Designing a minibinder for an isopropylmalate dehydratase subunit

The target is the 3-isopropylmalate/(R)-2-methylmalate dehydratase small subunit.

Target sequence: MKIRGRVWVLKDKDGKLISDIDTDMIFHNRYLAITDINEMGQYALDNLEGWEDFSRKAKKGDIIIAGENFGSGSSRQQAVDCFKALGIALIVAKSFGAIYKRNAINSALPIIEAKNIEEIDVVDGDEIEVDTETGLITNLKNGKKTYAKPFSSVQRDILEAGGLFEFAKKLEV

Starting binder sequence: GFRERLVREARAFRERNRDKFELYKRIKRKAERNPGDSKITKVDDILKEALVDMLRNLFERLFPDLENPGEVARAFVEAFLRQ

The predicted pose of the binder on its target:
């Protein structure tokens, strides 16, 4: 399937793609009492310096681009759920923390690894198209292309089912 | 005490998620009967880890001072699945 959307490129004050965005930066521990997913989106990236207003600017269908090790740290499910609540269509990162990657995939939040994402010269407000079957990423503003690691068949199946437990129920039949 | 509360919360987690624990047991049995089915054998492994991750998340939230919450969560999940 193809995912197309407006991008938010998480850069620091020096213009570098931010790496090591941990789950506390994504969804701060002071909000952990919130269990209703419909209330989580307003706090997404609230603790990431320079990006504290992200949740007020983001729109359904937007794509996030980040550096290495996105979602490092604890197993904070709210750090996945907050992006689902905002309707984020895809997170593209150079790599993901292992626990975050599992939580995102299992919760049907689309994520993809693109080690060379800088090659397409993407900036905030550009639109990209990601072919999740081939891994092809195209910057629709400038025509530049790079490749992500495509979705595995299991990740695709979980996404189509709406989550891991939804997919497992289909398999037991 | 702390340990008594920890055990009580783990058991409450099991009861709130009994349908997921029972689903995993059925999937595991199906995977054992169908070792060549790559989808169900992959999901078998993923489901166990998801239950561990869910309990770990609860422990990190309720017991911020707990050392090694992932290892503790895994021990509880594995014990629950042996029953």
């Amino acid at each position: 399937m193809k995912i197309r959307g407006r991008v938010w490129v998480l850069k620091d004050k020096d213009g570098k793609l931010i790496s090591d965005i941990d789950t506390d930066m994504i969804f701060h521990n002071r909000y952990l009492a919130i269990t209703d997913i419909n209330e989580m989106g307003q706090y997404a990236l609230d603790n990431l310096e320079g990006w504290e207003d992200f949740s007020r600017k983001a729109k359904k269908g937007d794509i996030i681009i980040a550096g290495e090790n996105f979602g490092s740290g604890s197993s904070r499910q709210q750090a996945v759920d907050c992006f689902k609540a905002l309707g984020i269509a895809l997170i593209v990162a150079k790599s993901f923390g292992a626990i975050y990657k599992r939580n995102a995939i299992n919760s049907a939040l689309p994520i993809i690894e693109a080690k060379n994402i800088e090659e397409i010269d993407v900036v905030d407000g550009d639109e990209i198209e990601v072919d999740t079957e081939t891994g092809l990423i195209t910057n629709l503003k400038n025509g530049k292309k790079t490749y992500a690691k495509p979705f595995s068949s299991v990740q695709r199946d979980i996404l189509e089912a709406g989550g891991l437990f939804e997919f497992a129920k289909k398999l037991e039949v | 005490g702390f340990r008594e509360r920890l055990v009580r919360e783990a058991r409450a987690f099991r009861e709130r998620n009994r349908d997921k624990f029972e689903l995993y047991k059925r999937i595991k049995r199906k995977a054992e009967r169908n070792p060549g089915d790559s989808k169900i054998t992959k999901v078998d492994d993923i489901l166990k880890e998801a239950l561990v991750d869910m309990l770990r998340n609860l422990f990190e939230r309720l017991f911020p001072d707990l050392e090694n919450p992932g290892e503790v969560a895994r021990a509880f999940v594995e014990a629950f699945l042996r029953q």

All structures and binding changes here come from computational predictions, and none has been measured.

Q: If V43F/N57I were adopted in the starting binder, would it be worth keeping?

A: No, predicted binding declines sharply. The larger F43 keeps valine's contacts with target F167, A168 and L171 and also reaches I158 and L164. I57 still rests against target S75 but loses the hydrogen bonds that asparagine makes there. Crowding at 43, lost polar bonding at 57, or both could be responsible.

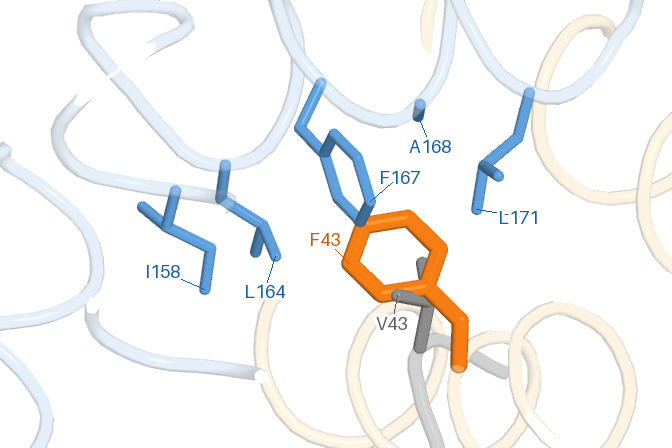
V43F beside target I158, L164, F167, A168 and L171, with the old side chain gray, the new one orange and target residues blue. Throughout, dashed lines are the polar contacts of just the one model drawn; the text counts only contacts that most of the models share.

Q: Should I expect K20R/L47K to boost binding?

A: No, expect a steep decline. Arginine at 20 lies against target F165 as lysine does. On the binder's second helix, L47 nestles against target L164, F165 and A168, whereas K47 only grazes L164. Putting a charge on this nonpolar patch is a plausible cause, though the two replacements are not separated.

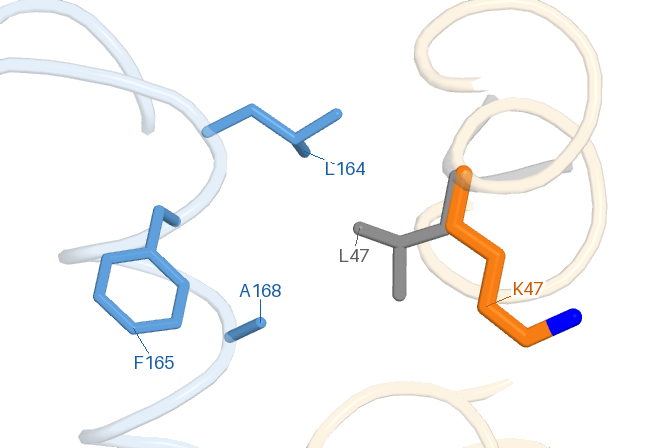
L47K with target L164, F165 and A168.

Q: Would R26K/K42L make a stronger or a weaker candidate for binding the target?

A: Neither; it is predicted to be equivalent, and the incumbent stays. On the first helix, K26 still touches target E172 but lacks arginine's salt bridge. L42 meets target V154 just as lysine does. Either the salt bridge matters little or the leucine makes up for it.

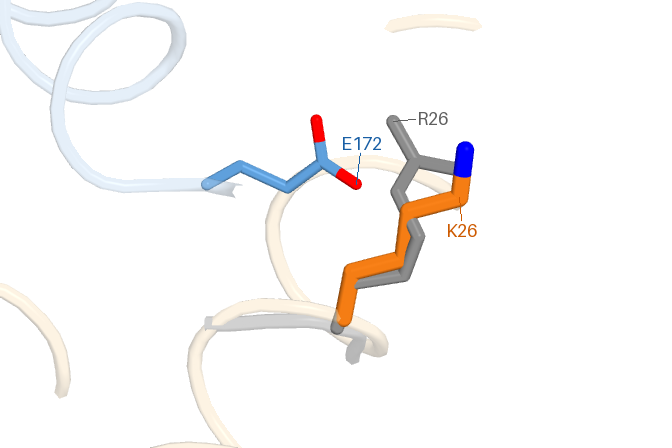
R26K with target E172.

Q: Is binding impaired by D53P/E60L?

A: Yes, severely, according to the prediction. In the incumbent, D53 forms a salt bridge with target R102, while E60 touches target S74 and hydrogen bonds to S75. The candidate cannot be placed reliably on the target, so its contacts are unknown. Proline may disrupt the second helix, and a leucine side chain cannot supply glutamate's hydrogen bonds.

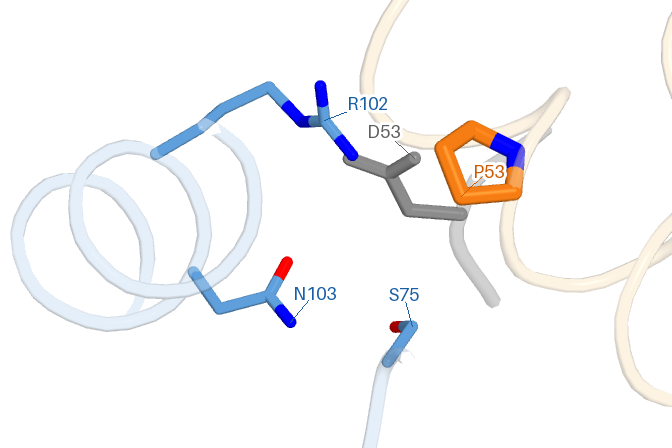
D53P with target S75, R102 and N103.

Q: Does the binder bind the target better with K42L/L51Y?

A: No, modelled binding is worse. Position 42 stays against target V154, and position 51 only brushes target F165 with either side chain. Elsewhere, binder K30 loses its hydrogen bond to the backbone of target E172, and binder R61 leaves target L32. Since K42L is tolerated alongside R26K, suspicion leans toward the bulky tyrosine.

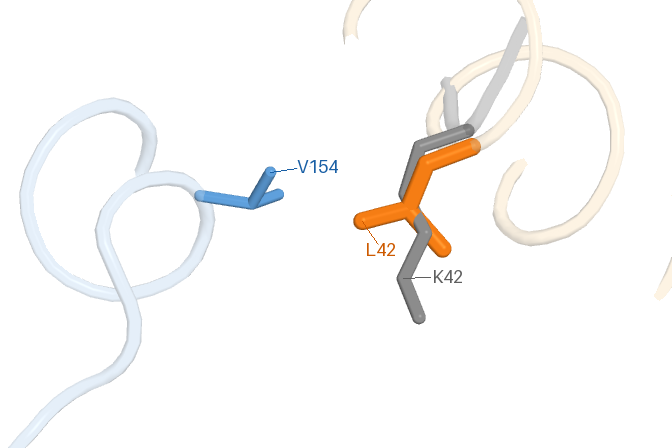
K42L with target V154.

Q: For binding to the target, is I40Y/L51Y an upgrade or a downgrade?

A: A large predicted downgrade. Y40, like isoleucine, hardly reaches target L171, while Y51 now settles against target F165. Other contacts disappear: binder I27 with target A168, binder K30 with the backbone of target V173, and the salt bridge from binder K39 to target D157. Two large rings at the margin may shift the helices out of their fit.

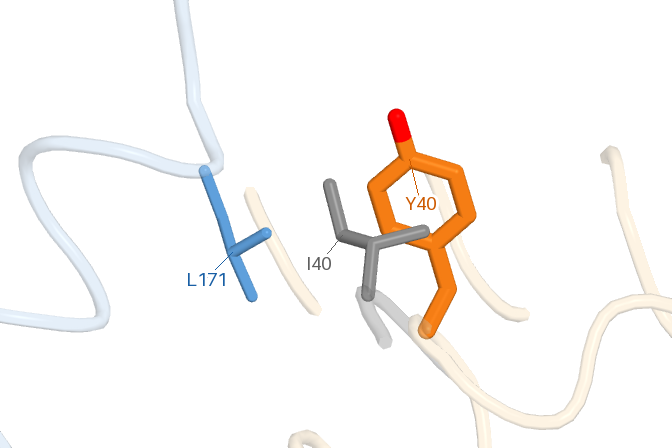
I40Y with target L171.

Q: Would I27M/K42E be worth keeping for binding purposes?

A: No, computed binding declines. Binder I27 lies against target A168, L171 and E172, and methionine keeps only the latter two. E42 retains the contact with target V154. A branched isoleucine may fill its site better than a flexible methionine, although the charge reversal at 42 could also contribute.

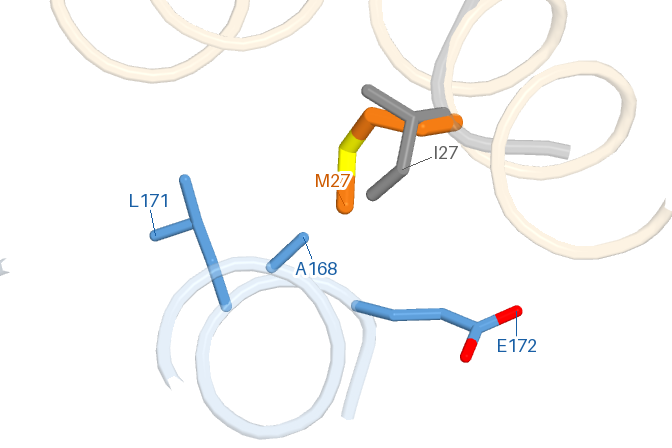
I27M with target A168, L171 and E172.

Q: Should I expect a boost in binding from K30V/V43Y?

A: No, expect a decline. Binder K30 hydrogen bonds to the backbone of target L171, E172 and V173, at the end of a helix where exposed carbonyls suit an amino group. Valine merely touches V173. Y43 gives up target A168, reaches V154 and hydrogen bonds to D157, but binder K39 loses its salt bridge to that aspartate, and binder I27 leaves target L171 and E172. The new contacts apparently do not repay the losses.

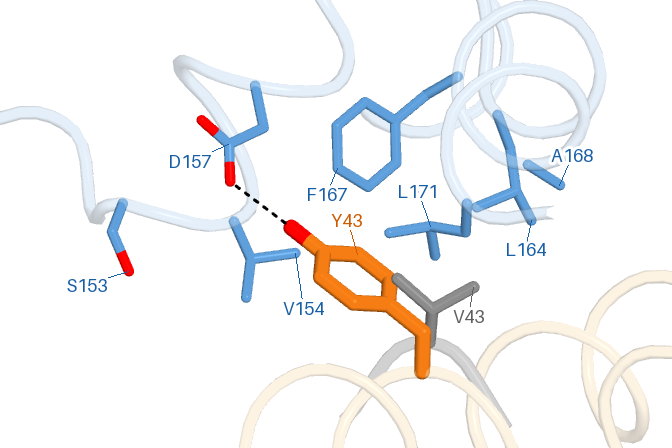
V43Y with target V154, D157, L164, F167, A168 and L171.

Q: Would L23G/A50V give a stronger or a weaker binder?

A: Much weaker, the prediction suggests. In the incumbent, L23 rests on target A168, K169 and E172, and A50 sits just within reach of target N106, L164 and F165. No dependable bound arrangement emerges for the candidate. Glycine removes a packing side chain and tends to loosen helices, while valine may be too wide for position 50.

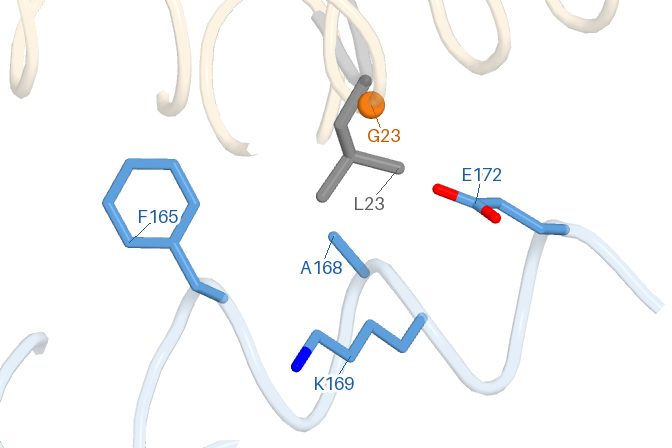
L23G with target F165, A168, K169 and E172.

Q: Does R61A impair binding?

A: No, predicted binding is preserved, and the incumbent stays. Alanine gives up arginine's contact with target L32, and binder E60 loses a hydrogen bond to target S75. Meanwhile, binder K30 and K39 gain packing against target E172 and F167, respectively. The L32 contact appears dispensable.

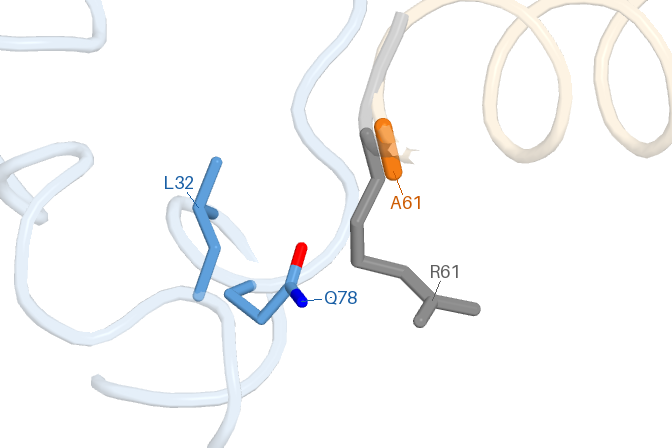
R61A with target L32 and Q78.

Q: Is the target bound better with K20L?

A: No, it is predicted to be bound less well. Both side chains lie against target F165, and the only contact lost is between binder R61 and target L32, so the contacts do not explain the decline. Lysine may suit a partly exposed site by offering a hydrocarbon stem to the ring and a charged tip to water.

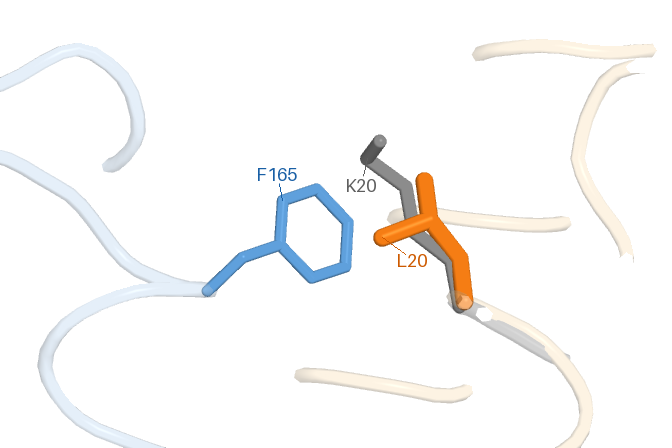
K20L with target F165.

Q: Is R56T an upgrade or a downgrade for binding?

A: Neither; it is a sideways move in the prediction and is not carried forward. Binder R56 leans on target S75, which the shorter threonine scarcely reaches. This suggests that arginine's length and charge add little here.

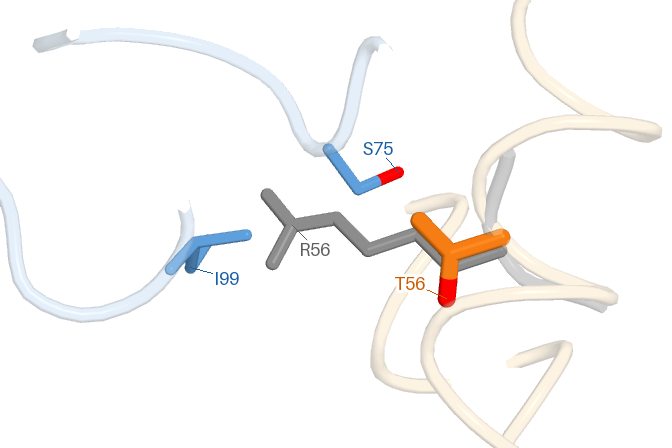
R56T with target S75 and I99.

Q: If I27R/N57S were adopted, would it be worth keeping?

A: No, predicted binding falls steeply, and the binder's position on the target becomes too uncertain to read contacts from. Arginine brings a long, charged chain to where isoleucine fits against target A168, L171 and E172. Serine may be too short to reproduce asparagine's hydrogen bond to the backbone of target S75. Either could do the damage.

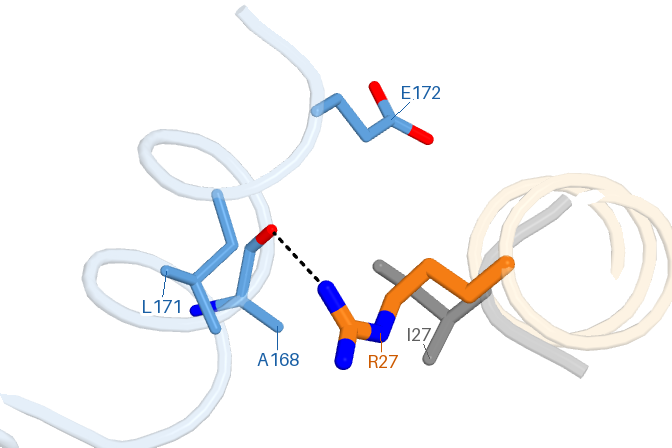
I27R with target A168, L171 and E172.

Q: Should I expect K42E/R56Q to boost binding?

A: Yes, a boost is predicted, and this candidate replaces the starting design as the incumbent. E42 and Q56 keep their predecessors' contacts with target V154 and S75, while binder K30 and K39 gain packing against target E172 and F167. Those same gains accompany the neutral R61A, so they are an incomplete explanation. Shedding positive charge may help, but neither replacement is tested alone, and K42E also appears in the weaker I27M/K42E.

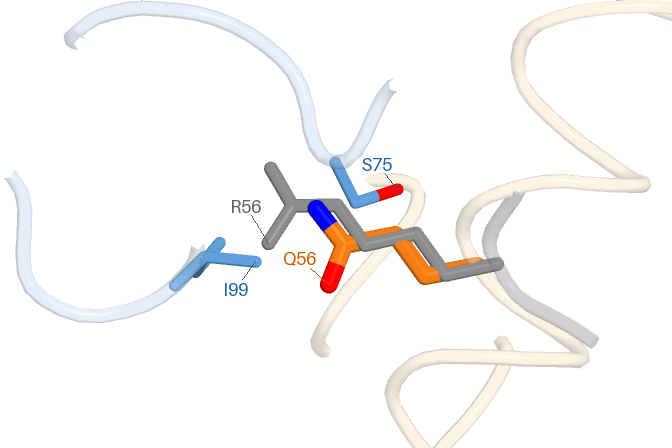
R56Q with target S75 and I99.

Q: Would adding E49Q make a stronger or a weaker candidate?

A: Stronger, by the prediction, and E49Q joins the incumbent. Glutamate at 49 only skims target R102 despite their opposite charges, whereas glutamine lies against it. A neutral amide is easier to withdraw from water than a carboxylate, which may allow the closer fit.

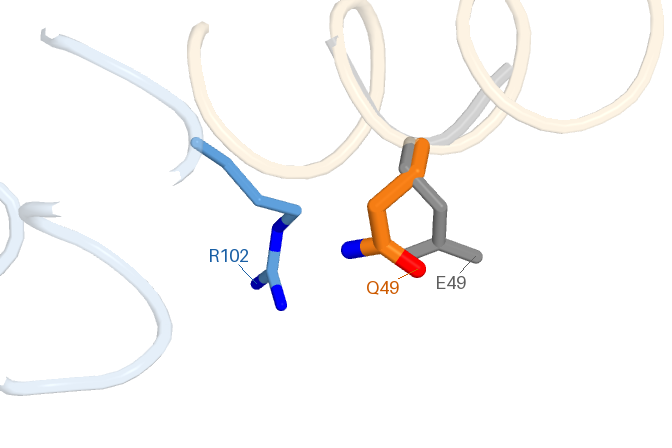
E49Q with target R102.

Q: Is binding impaired by D44A/D53L?

A: Not at all; modelled binding is enhanced, and both replacements are carried forward. L53 trades aspartate's salt bridge with target R102 for packing against target I99 and R102, plausibly using the arginine's hydrocarbon stem. Position 44 has no consistent contact with the target before or after, but alanine may steady the helix. The gain could come from either change.

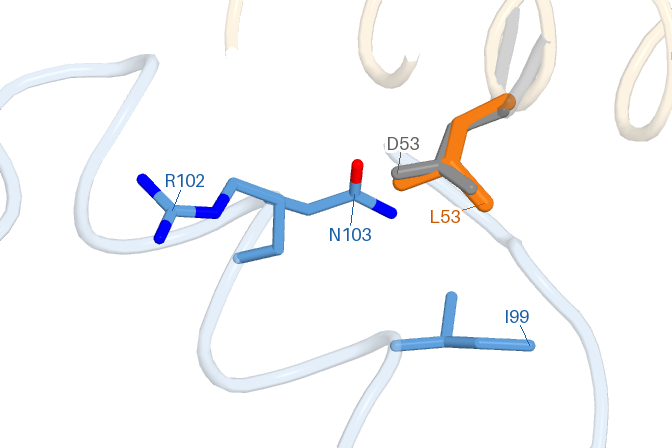
D53L with target I99, R102 and N103.

Q: Does the binder hold the target better with I46M/L53D?

A: No, computed binding is about the same, so the incumbent stays. M46 keeps isoleucine's contact with target L164 but exchanges R102 for V154 and I158. D53 loses target I99 and restores the salt bridge to R102, and binder N57 regains a hydrogen bond to the backbone of target S75. Both replacements may be neutral, or their effects may cancel.

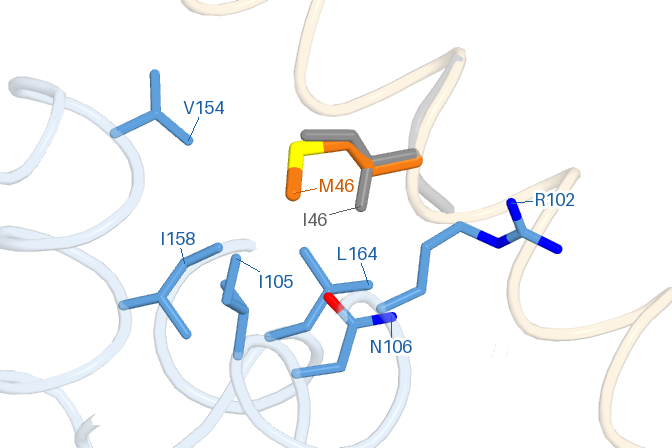
I46M with target R102, V154, I158 and L164.

Q: For binding to the target, is L53D/R61Q an upgrade or a downgrade?

A: Neither; predicted binding barely moves, and the incumbent is retained. D53 again swaps leucine's packing for the salt bridge with target R102. R61 has no lasting target contact in the incumbent, and Q61 only brushes target L32 and Q78. Aspartate has now returned twice without an overall cost, which cautions against crediting leucine alone for the gain from D44A/D53L.

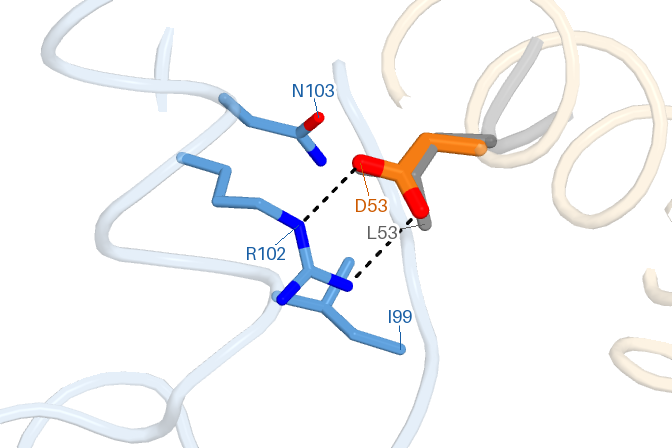
L53D with target I99, R102 and N103.

The best design overall carries K42E/D44A/E49Q/D53L/R56Q. It is predicted to bind far better than the starting design, and its interface is modelled with confidence.

Final binder sequence: GFRERLVREARAFRERNRDKFELYKRIKRKAERNPGDSKITEVADILKQALVLMLQNLFERLFPDLENPGEVARAFVEAFLRQ

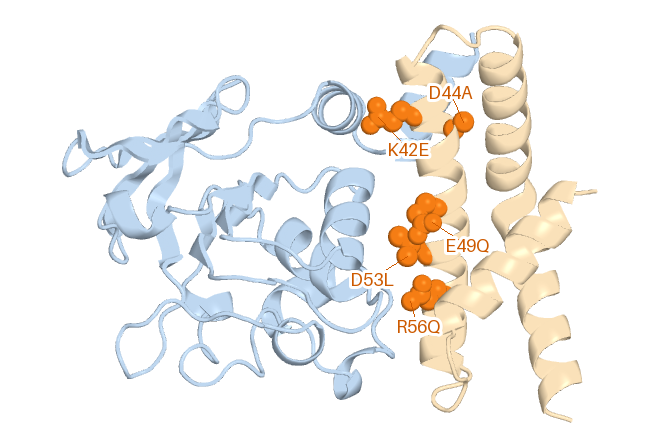
The whole final complex, with the target pale blue, the binder pale orange and the side chains that differ from the start as orange spheres.

The predictions favor a binder that covers the target's last helix, from L164 to E172, with medium-sized nonpolar side chains. Binder L23 and I27 do this from the first helix, and V43, I46, L47 and M54 from the second. Lysines border this patch: binder K20 against target F165, K30 bonding to the target's terminal backbone, and K39 pairing with target D157. Farther along, binder N57 and E60 offer hydrogen bonds to the target loop at S75. Much of this is inferred from paired replacements, and the roles of K39 and M54 from contacts alone.

The predicted gains come around that core. Facing target R102, neutral glutamine is favored over glutamate at binder position 49, while 53 appears to accept either a packing leucine or a salt-bridging aspartate. Binder E42 with Q56 is favored as a pair, as is A44 with L53, and position 61 tolerates shorter, uncharged side chains.

The predictions disfavor candidates that put charges at binder positions 27 or 47, aromatic rings at 40, 43 or 51, or glycine or proline within the contacting helices. They also argue against leucine at 20 and against giving up the hydrogen-bonding side chains of K30, N57 and E60.